Biochemist: What is the target, and where does the binder sit?

Structural biologist: It is a DUF6968 domain-containing protein from Streptomyces, possibly just one domain of it. A nanobody sits across a helix and a neighbouring strand. Every structure and outcome here is computed, not measured.

Biochemist: The target sequence is: MTGGSVVDIQLGEVIAHRDVVADRKDGSSFPVAVRLWAPRRDSDPAGDWVCPCRLDGLGESRVWMIHGIDAVQALQLAFVCLKGQLAAVAEEEGLTFTWLGESGLAPGDVLG

The starting nanobody, numbered sequentially rather than by an antibody scheme, is: EVQLVESGGGLVQAGGSLRLSCVASGINARLEFMAWYRQPPGNERDWVATIYESLAIPADSVKGRFTVSRDNAKNTLYLQMNSLEPEDTATYYCWDILKQIWGQGTLVTVSS

Here is the predicted structure of the unmutated complex.
Amino acid sequence: MTGGSVVDIQLGEVIAHRDVVADRKDGSSFPVAVRLWAPRRDSDPAGDWVCPCRLDGLGESRVWMIHGIDAVQALQLAFVCLKGQLAAVAEEEGLTFTWLGESGLAPGDVLG
Amino acid sequence: EVQLVESGGGLVQAGGSLRLSCVASGINARLEFMAWYRQPPGNERDWVATIYESLAIPADSVKGRFTVSRDNAKNTLYLQMNSLEPEDTATYYCWDILKQIWGQGTLVTVSS
């Protein structure tokens, strides 16, 4: 979990992804991609539940291994993590998002 | 930048208690989505507990014995460890999930 390379970890199957556009105040735009992998145990057979998730386009790619008490909670917290990161960067850089042709969106509008 | 400093570790007898602290400092230090990990001697870091807002989630191995809490006024995260066992011997780290920043760690040694 401690910042090792994602390449060294088998993430399993991608179960969800979404592409959105980040819009800057100056009118320029760039793509942002969100991906989640299936929740799994972090070691067999007695490991803790994790949901890997990833965010691309906001600087260097970031991968999180989000723990929860079970697969459902790990998945729920992975969405919390992704929304939190989008919110932090949007506030810091003055971004809004466009998805499916609708602009001016906040992170909660694009990830629920 | 944010810095995390753990303290409160030490030598304790089995059955005893310790409270660890993680103090956050720096610009935009917030403890919204945090975790405790531990690294037993010669092993990888293991997840101990996560806190998100008021939701605290312990790993199964420490459930009922460890409690995580936060004092926002002091920018401090706590780990209350009760009923300590020799298997709890490890260096304990706090982890800022969104910023992916580790503290320096504090050593806990539980003797029989």

What touches what?

Structural biologist: Binder F33, Y52 and L98 cover a largely nonpolar patch on the target helix: L77, V80, C81 and G84. Binder I97 and Q100, in CDR3, meet the strand around target W64, while framework Y37 and W47 reach target H67.

Biochemist: The first step mutates the binder from F to M at position 33, L to F at 98 and Q to W at 100.

Structural biologist: Predicted binding is improved, making this the reference, our running best. M33 keeps target L77 and V80 but releases C81. F98 adds V80 while losing a backbone hydrogen bond to target R62. W100 trades a hydrogen bond for packing along target R62, V63 and W64. Broader nonpolar coverage may help, but no mutation can be credited alone.

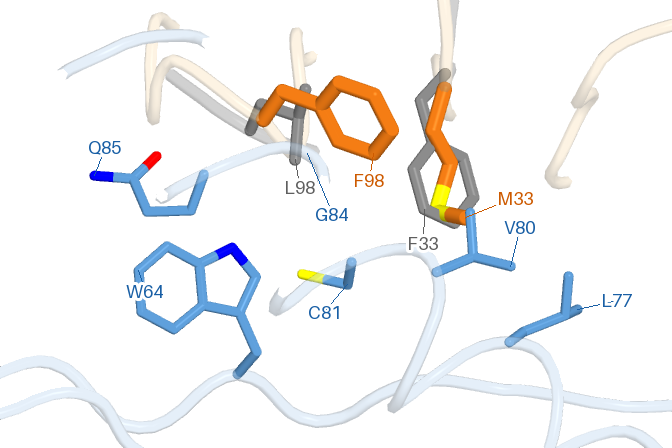
L to F at 98 and F to M at 33 near target L77, V80 and C81, with old side chains gray, new ones orange and target residues blue. These views use one predicted model apiece and draw its polar contacts as dashes; the text counts only contacts that most of the models share.

Biochemist: What about R to T at position 30, I to T at 57 and F to P at 98?

Structural biologist: Predicted binding is about unchanged, so the reference stays. The pose shifts, R30's salt bridge to target E91 goes, and P98 touches only V80. T57 moves to target I69 and binder W95 gains target I66, which perhaps compensates.

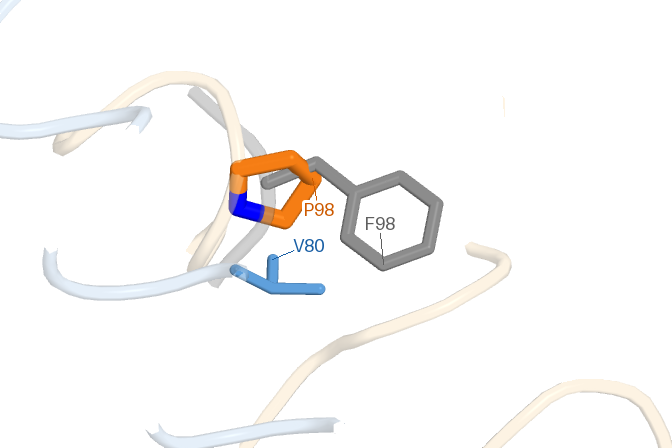
F to P at 98 beside target V80, with the old binder overlaid on the new pose.

Biochemist: And N to G at position 28, R to S at 30 and F to L at 98?

Structural biologist: That ranks worse. The shortened CDR1 side chains lose target E91. L98 gains a backbone hydrogen bond to target Q85, but both it and binder M33 let go of V80, so thinner helix coverage may contribute.

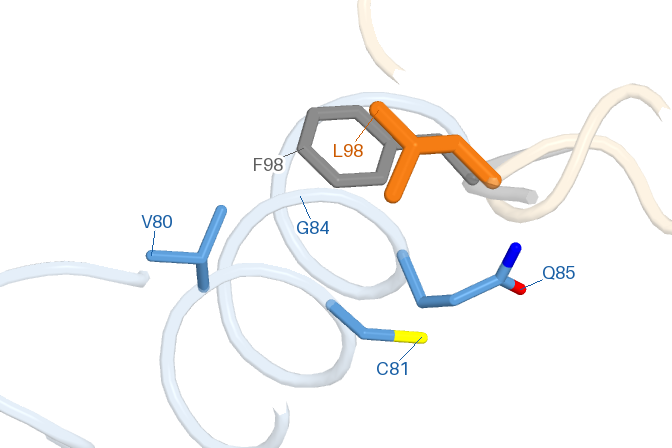
F to L at 98 near target V80, C81, G84 and Q85.

Biochemist: Next is M to I at position 33, I to V at 57 and F to I at 98.

Structural biologist: Predicted binding is greatly reduced. I33 loses target V80, and I98 slips from V80 and C81 toward Q85. Isoleucine branches close to the backbone and may fit this patch poorly.

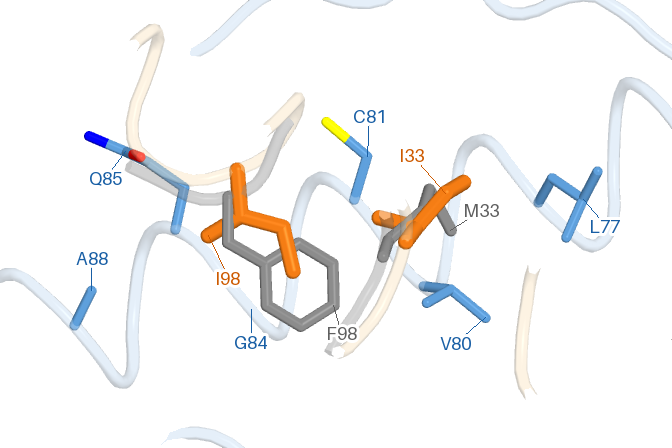
F to I at 98 and M to I at 33 near target L77, V80 and C81.

Biochemist: How about I to L at position 97 with F to L at 98?

Structural biologist: It ranks better and becomes the reference. L97 stays against target C81, and its backbone hydrogen bond switches from target W64 to Q85, which binder W100 now touches too. L98 gives up V80. Since L98 also appears in a worse variant, I suspect L97 helps by reseating CDR3.

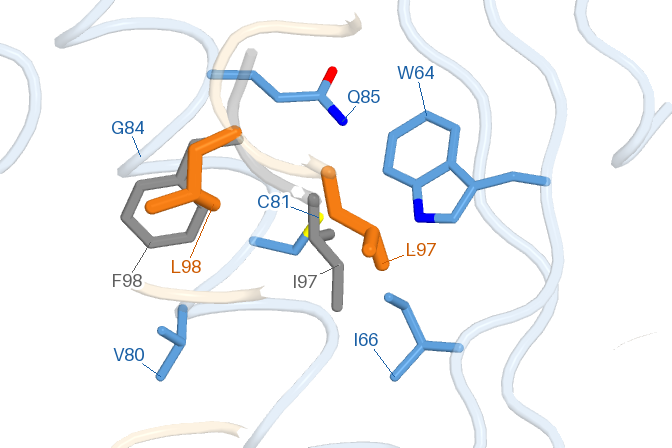
F to L at 98 and I to L at 97 near target W64, C81 and Q85.

Biochemist: Then Y to W at position 52, I to T at 57 and L to V at 97?

Structural biologist: This ranks far worse. In CDR2, W52 loses target L77, although T57 gains a hydrogen bond to target Q73. V97 leaves C81 and Q85 and bonds to target W64 instead, apparently undoing the CDR3 rearrangement.

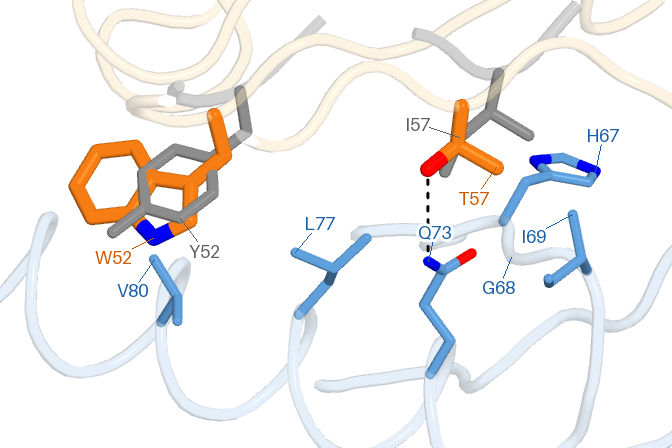
I to T at 57 and Y to W at 52 near target Q73, L77 and V80.

Biochemist: Consider L to Y at position 55, I to V at 57 and L to Q at 97.

Structural biologist: Predicted binding is sharply reduced. Y55 keeps target Q73 but loses L77, while V57 still touches G68. Polar Q97 abandons target C81, its backbone bonding to W64. Either loss of nonpolar packing could matter.

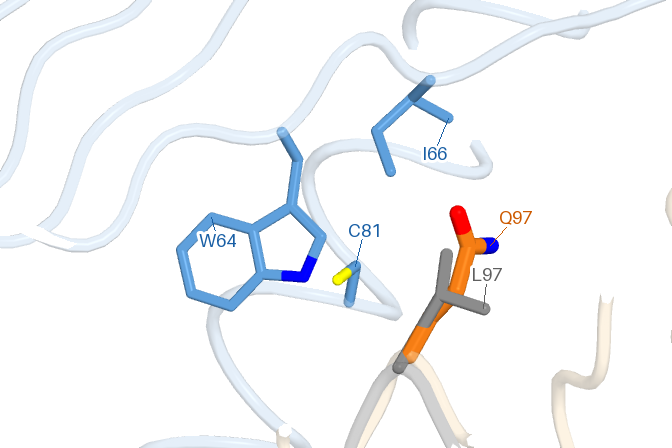
L to Q at 97 near target W64, I66 and C81.

Biochemist: What happens with Y to L at position 52, L to G at 55 and L to I at 98?

Structural biologist: It ranks far worse, with no reliable placement on the target. Y52, L55 and L98 cover the target helix from Q73 to G84 in the reference, so altering them together plausibly removes too much support.

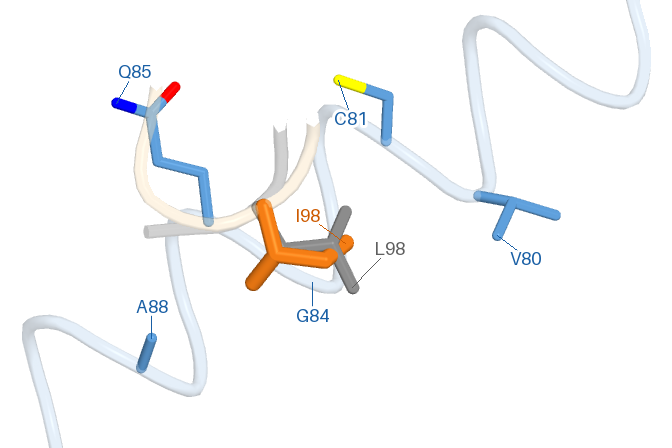
L to I at 98 near target C81, G84 and Q85.

Biochemist: And R to S at position 30, K to R at 99 and W to Q at 100?

Structural biologist: Predicted binding is much reduced, and the pose is uncertain. In the reference, R30 has no stable partner and K99 only grazes target A88. Losing W100's broad ring against target R62, W64 and Q85 is the likelier cause.

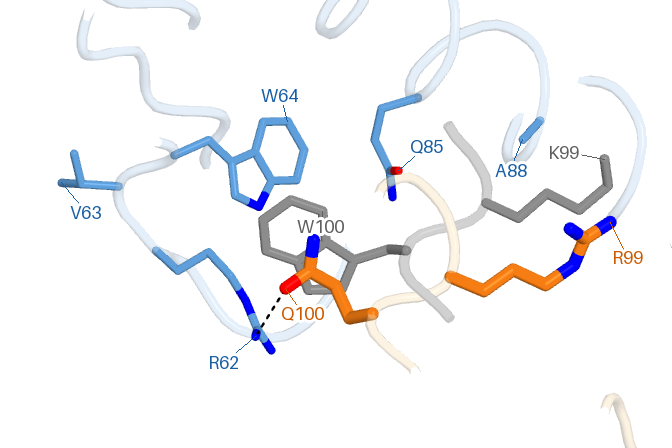
W to Q at 100 and K to R at 99 near target R62, W64 and A88.

Biochemist: Now take Y to W at position 52, L to I at 55 and L to A at 97.

Structural biologist: The variant ranks far worse and finds no dependable pose. Alanine may be too short to replace L97 against target C81, and both CDR2 mutations reshape side chains that meet target L77.

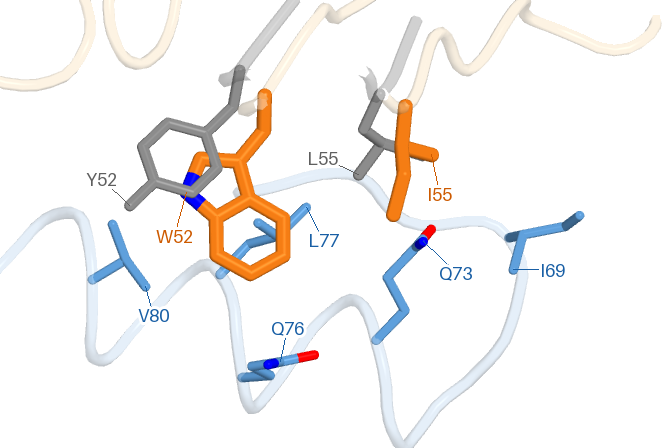
Y to W at 52 and L to I at 55 near target Q73, L77 and V80.

Biochemist: What of N to R at position 28, Y to K at 52 and L to D at 97?

Structural biologist: Predicted binding is heavily reduced, and the nanobody docks differently. R28 has no lasting contact, while K52 forms a salt bridge with target E92 and D97 with target R62. These charge pairs seem a poor exchange for packing on target L77, V80 and C81.

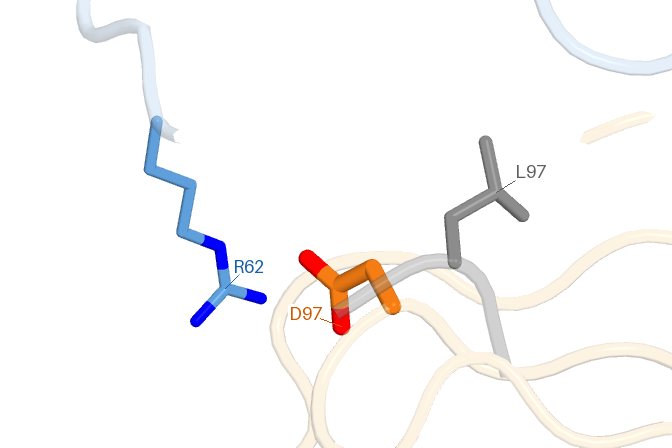
L to D at 97 beside target R62, with the old binder overlaid on the new pose.

Biochemist: Suppose we take N to G at position 28 and L to F at 98.

Structural biologist: That ranks worse, although F98 adds target V80 and binder R30 pairs with target E91. G28 loses a glancing touch on E91, and binder W100 loses target Q85. Both G28 variants rank worse, so glycine may loosen CDR1, but it is never tested alone.

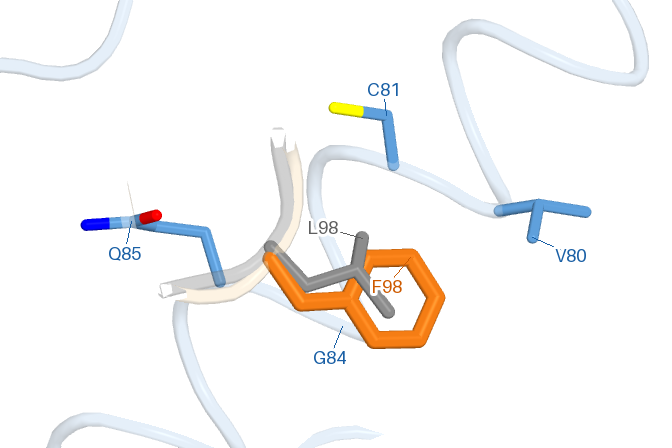
L to F at 98 near target V80, C81 and G84.

Biochemist: How do I to V at position 57, L to S at 98 and W to D at 100 fare?

Structural biologist: Far worse in rank, without a trustworthy pose. Small polar side chains replace L98, which lies on target C81 and G84, and W100, which lies on target W64. That probably strips CDR3 of much of its grip.

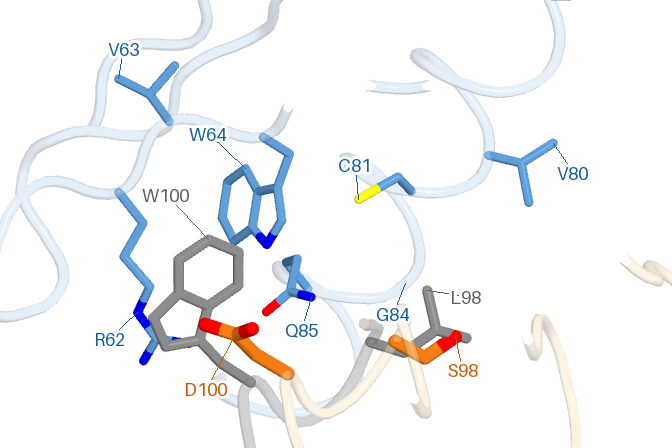
W to D at 100 and L to S at 98 near target W64, C81 and G84.

Biochemist: And M to F at position 33, K to R at 99 and W to Q at 100?

Structural biologist: Predicted binding is strongly reduced. F33 retains target V80 and C81, and R99 merely brushes target R62. Q100 keeps R62 and W64, but both it and binder L97 lose Q85. This again suggests tryptophan suits position 100, though Q100 comes with R99 both times.

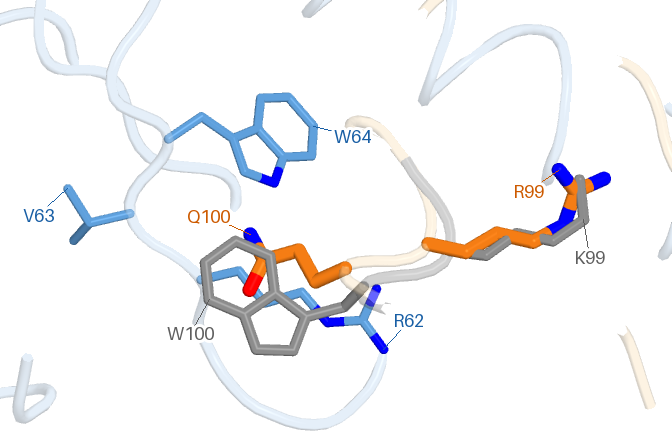
W to Q at 100 and K to R at 99 near target R62 and W64, with the old binder overlaid on the new pose.

Biochemist: Next comes R to S at position 30, S to T at 54 and L to F at 98.

Structural biologist: Predicted binding is improved, giving a new reference. Positions 30 and 54 have no steady target contact before or after. F98 adds target V80 to C81 and G84, and its flat ring may suit the opening that glycine leaves on a helix. Yet F98 ranks worse alongside G28, so its benefit is uncertain and may depend on context.

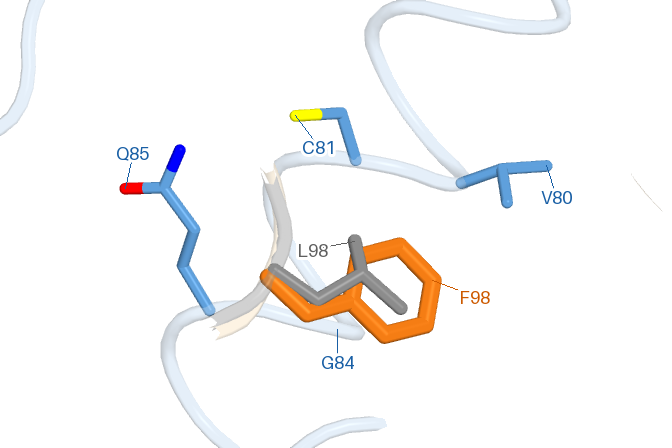
L to F at 98 near target V80, C81, G84 and Q85.

Biochemist: What about Y to L at position 52 with L to V at 97?

Structural biologist: It ranks far worse. L52 still touches target V80 and V97 still touches C81, but V97's backbone bonds to target W64 instead of Q85. Binder M33 loses V80 and binder L55 leaves target Q73 and L77, suggesting a looser fit along the helix.

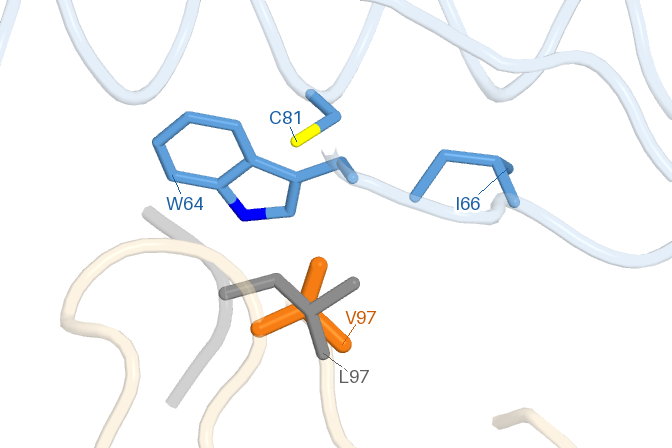
L to V at 97 near target W64, I66 and C81.

Biochemist: And L to G at position 55, I to L at 57 and F to M at 98?

Structural biologist: Predicted binding is greatly reduced, and no pose is credible. Glycine removes the side chain covering target Q73 and L77, while the other mutations alter residues on target G68 and the V80 patch. The causes cannot be separated.

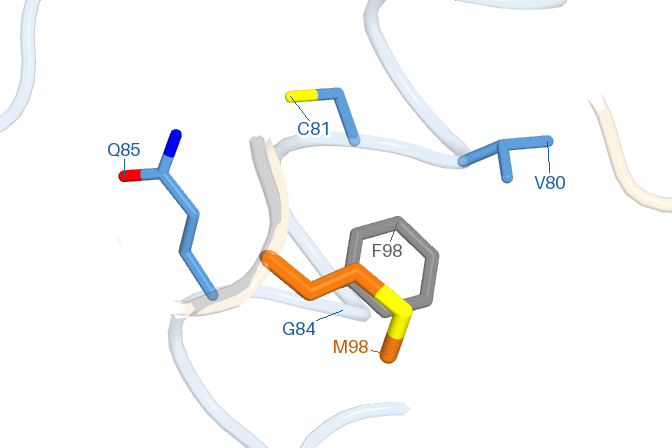
F to M at 98 near target V80, C81 and G84, with the variant overlaid on the earlier pose.

Biochemist: Which design is best overall?

Structural biologist: The one carrying S30, M33, T54, L97, F98 and W100. It ranks far better than the start, and its predicted interface is confident. Its sequence is: EVQLVESGGGLVQAGGSLRLSCVASGINASLEMMAWYRQPPGNERDWVATIYETLAIPADSVKGRFTVSRDNAKNTLYLQMNSLEPEDTATYYCWDLFKWIWGQGTLVTVSS

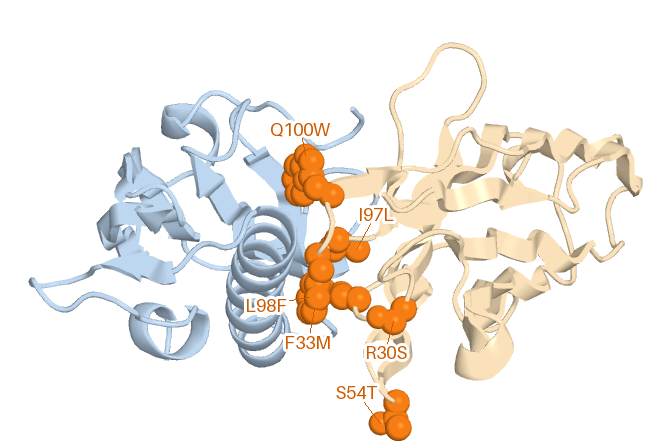
The final complex, with the target pale blue, the binder pale orange and side chains differing from the start as orange spheres.

Biochemist: So what does this target want from a binder?

Structural biologist: The predictions favor nonpolar coverage of the helix, with binder M33, Y52, L55 and F98 spread over target L77, V80, C81 and G84. Leucine also serves at 98. They favor leucine at 97, against target C81 with its backbone bonded to Q85, and tryptophan at 100, spanning target R62, W64 and Q85. Binder W47, I57 and W95 support the strand side, while a salt bridge to target E91 appears dispensable.

Because mutations come in groups, the cautions are inferences. The predictions disfavor short or polar side chains at 97, small polar ones at 100, isoleucine at 98, glycine at 28, and replacing Y52 or L55, especially trading the helix packing for charge pairs.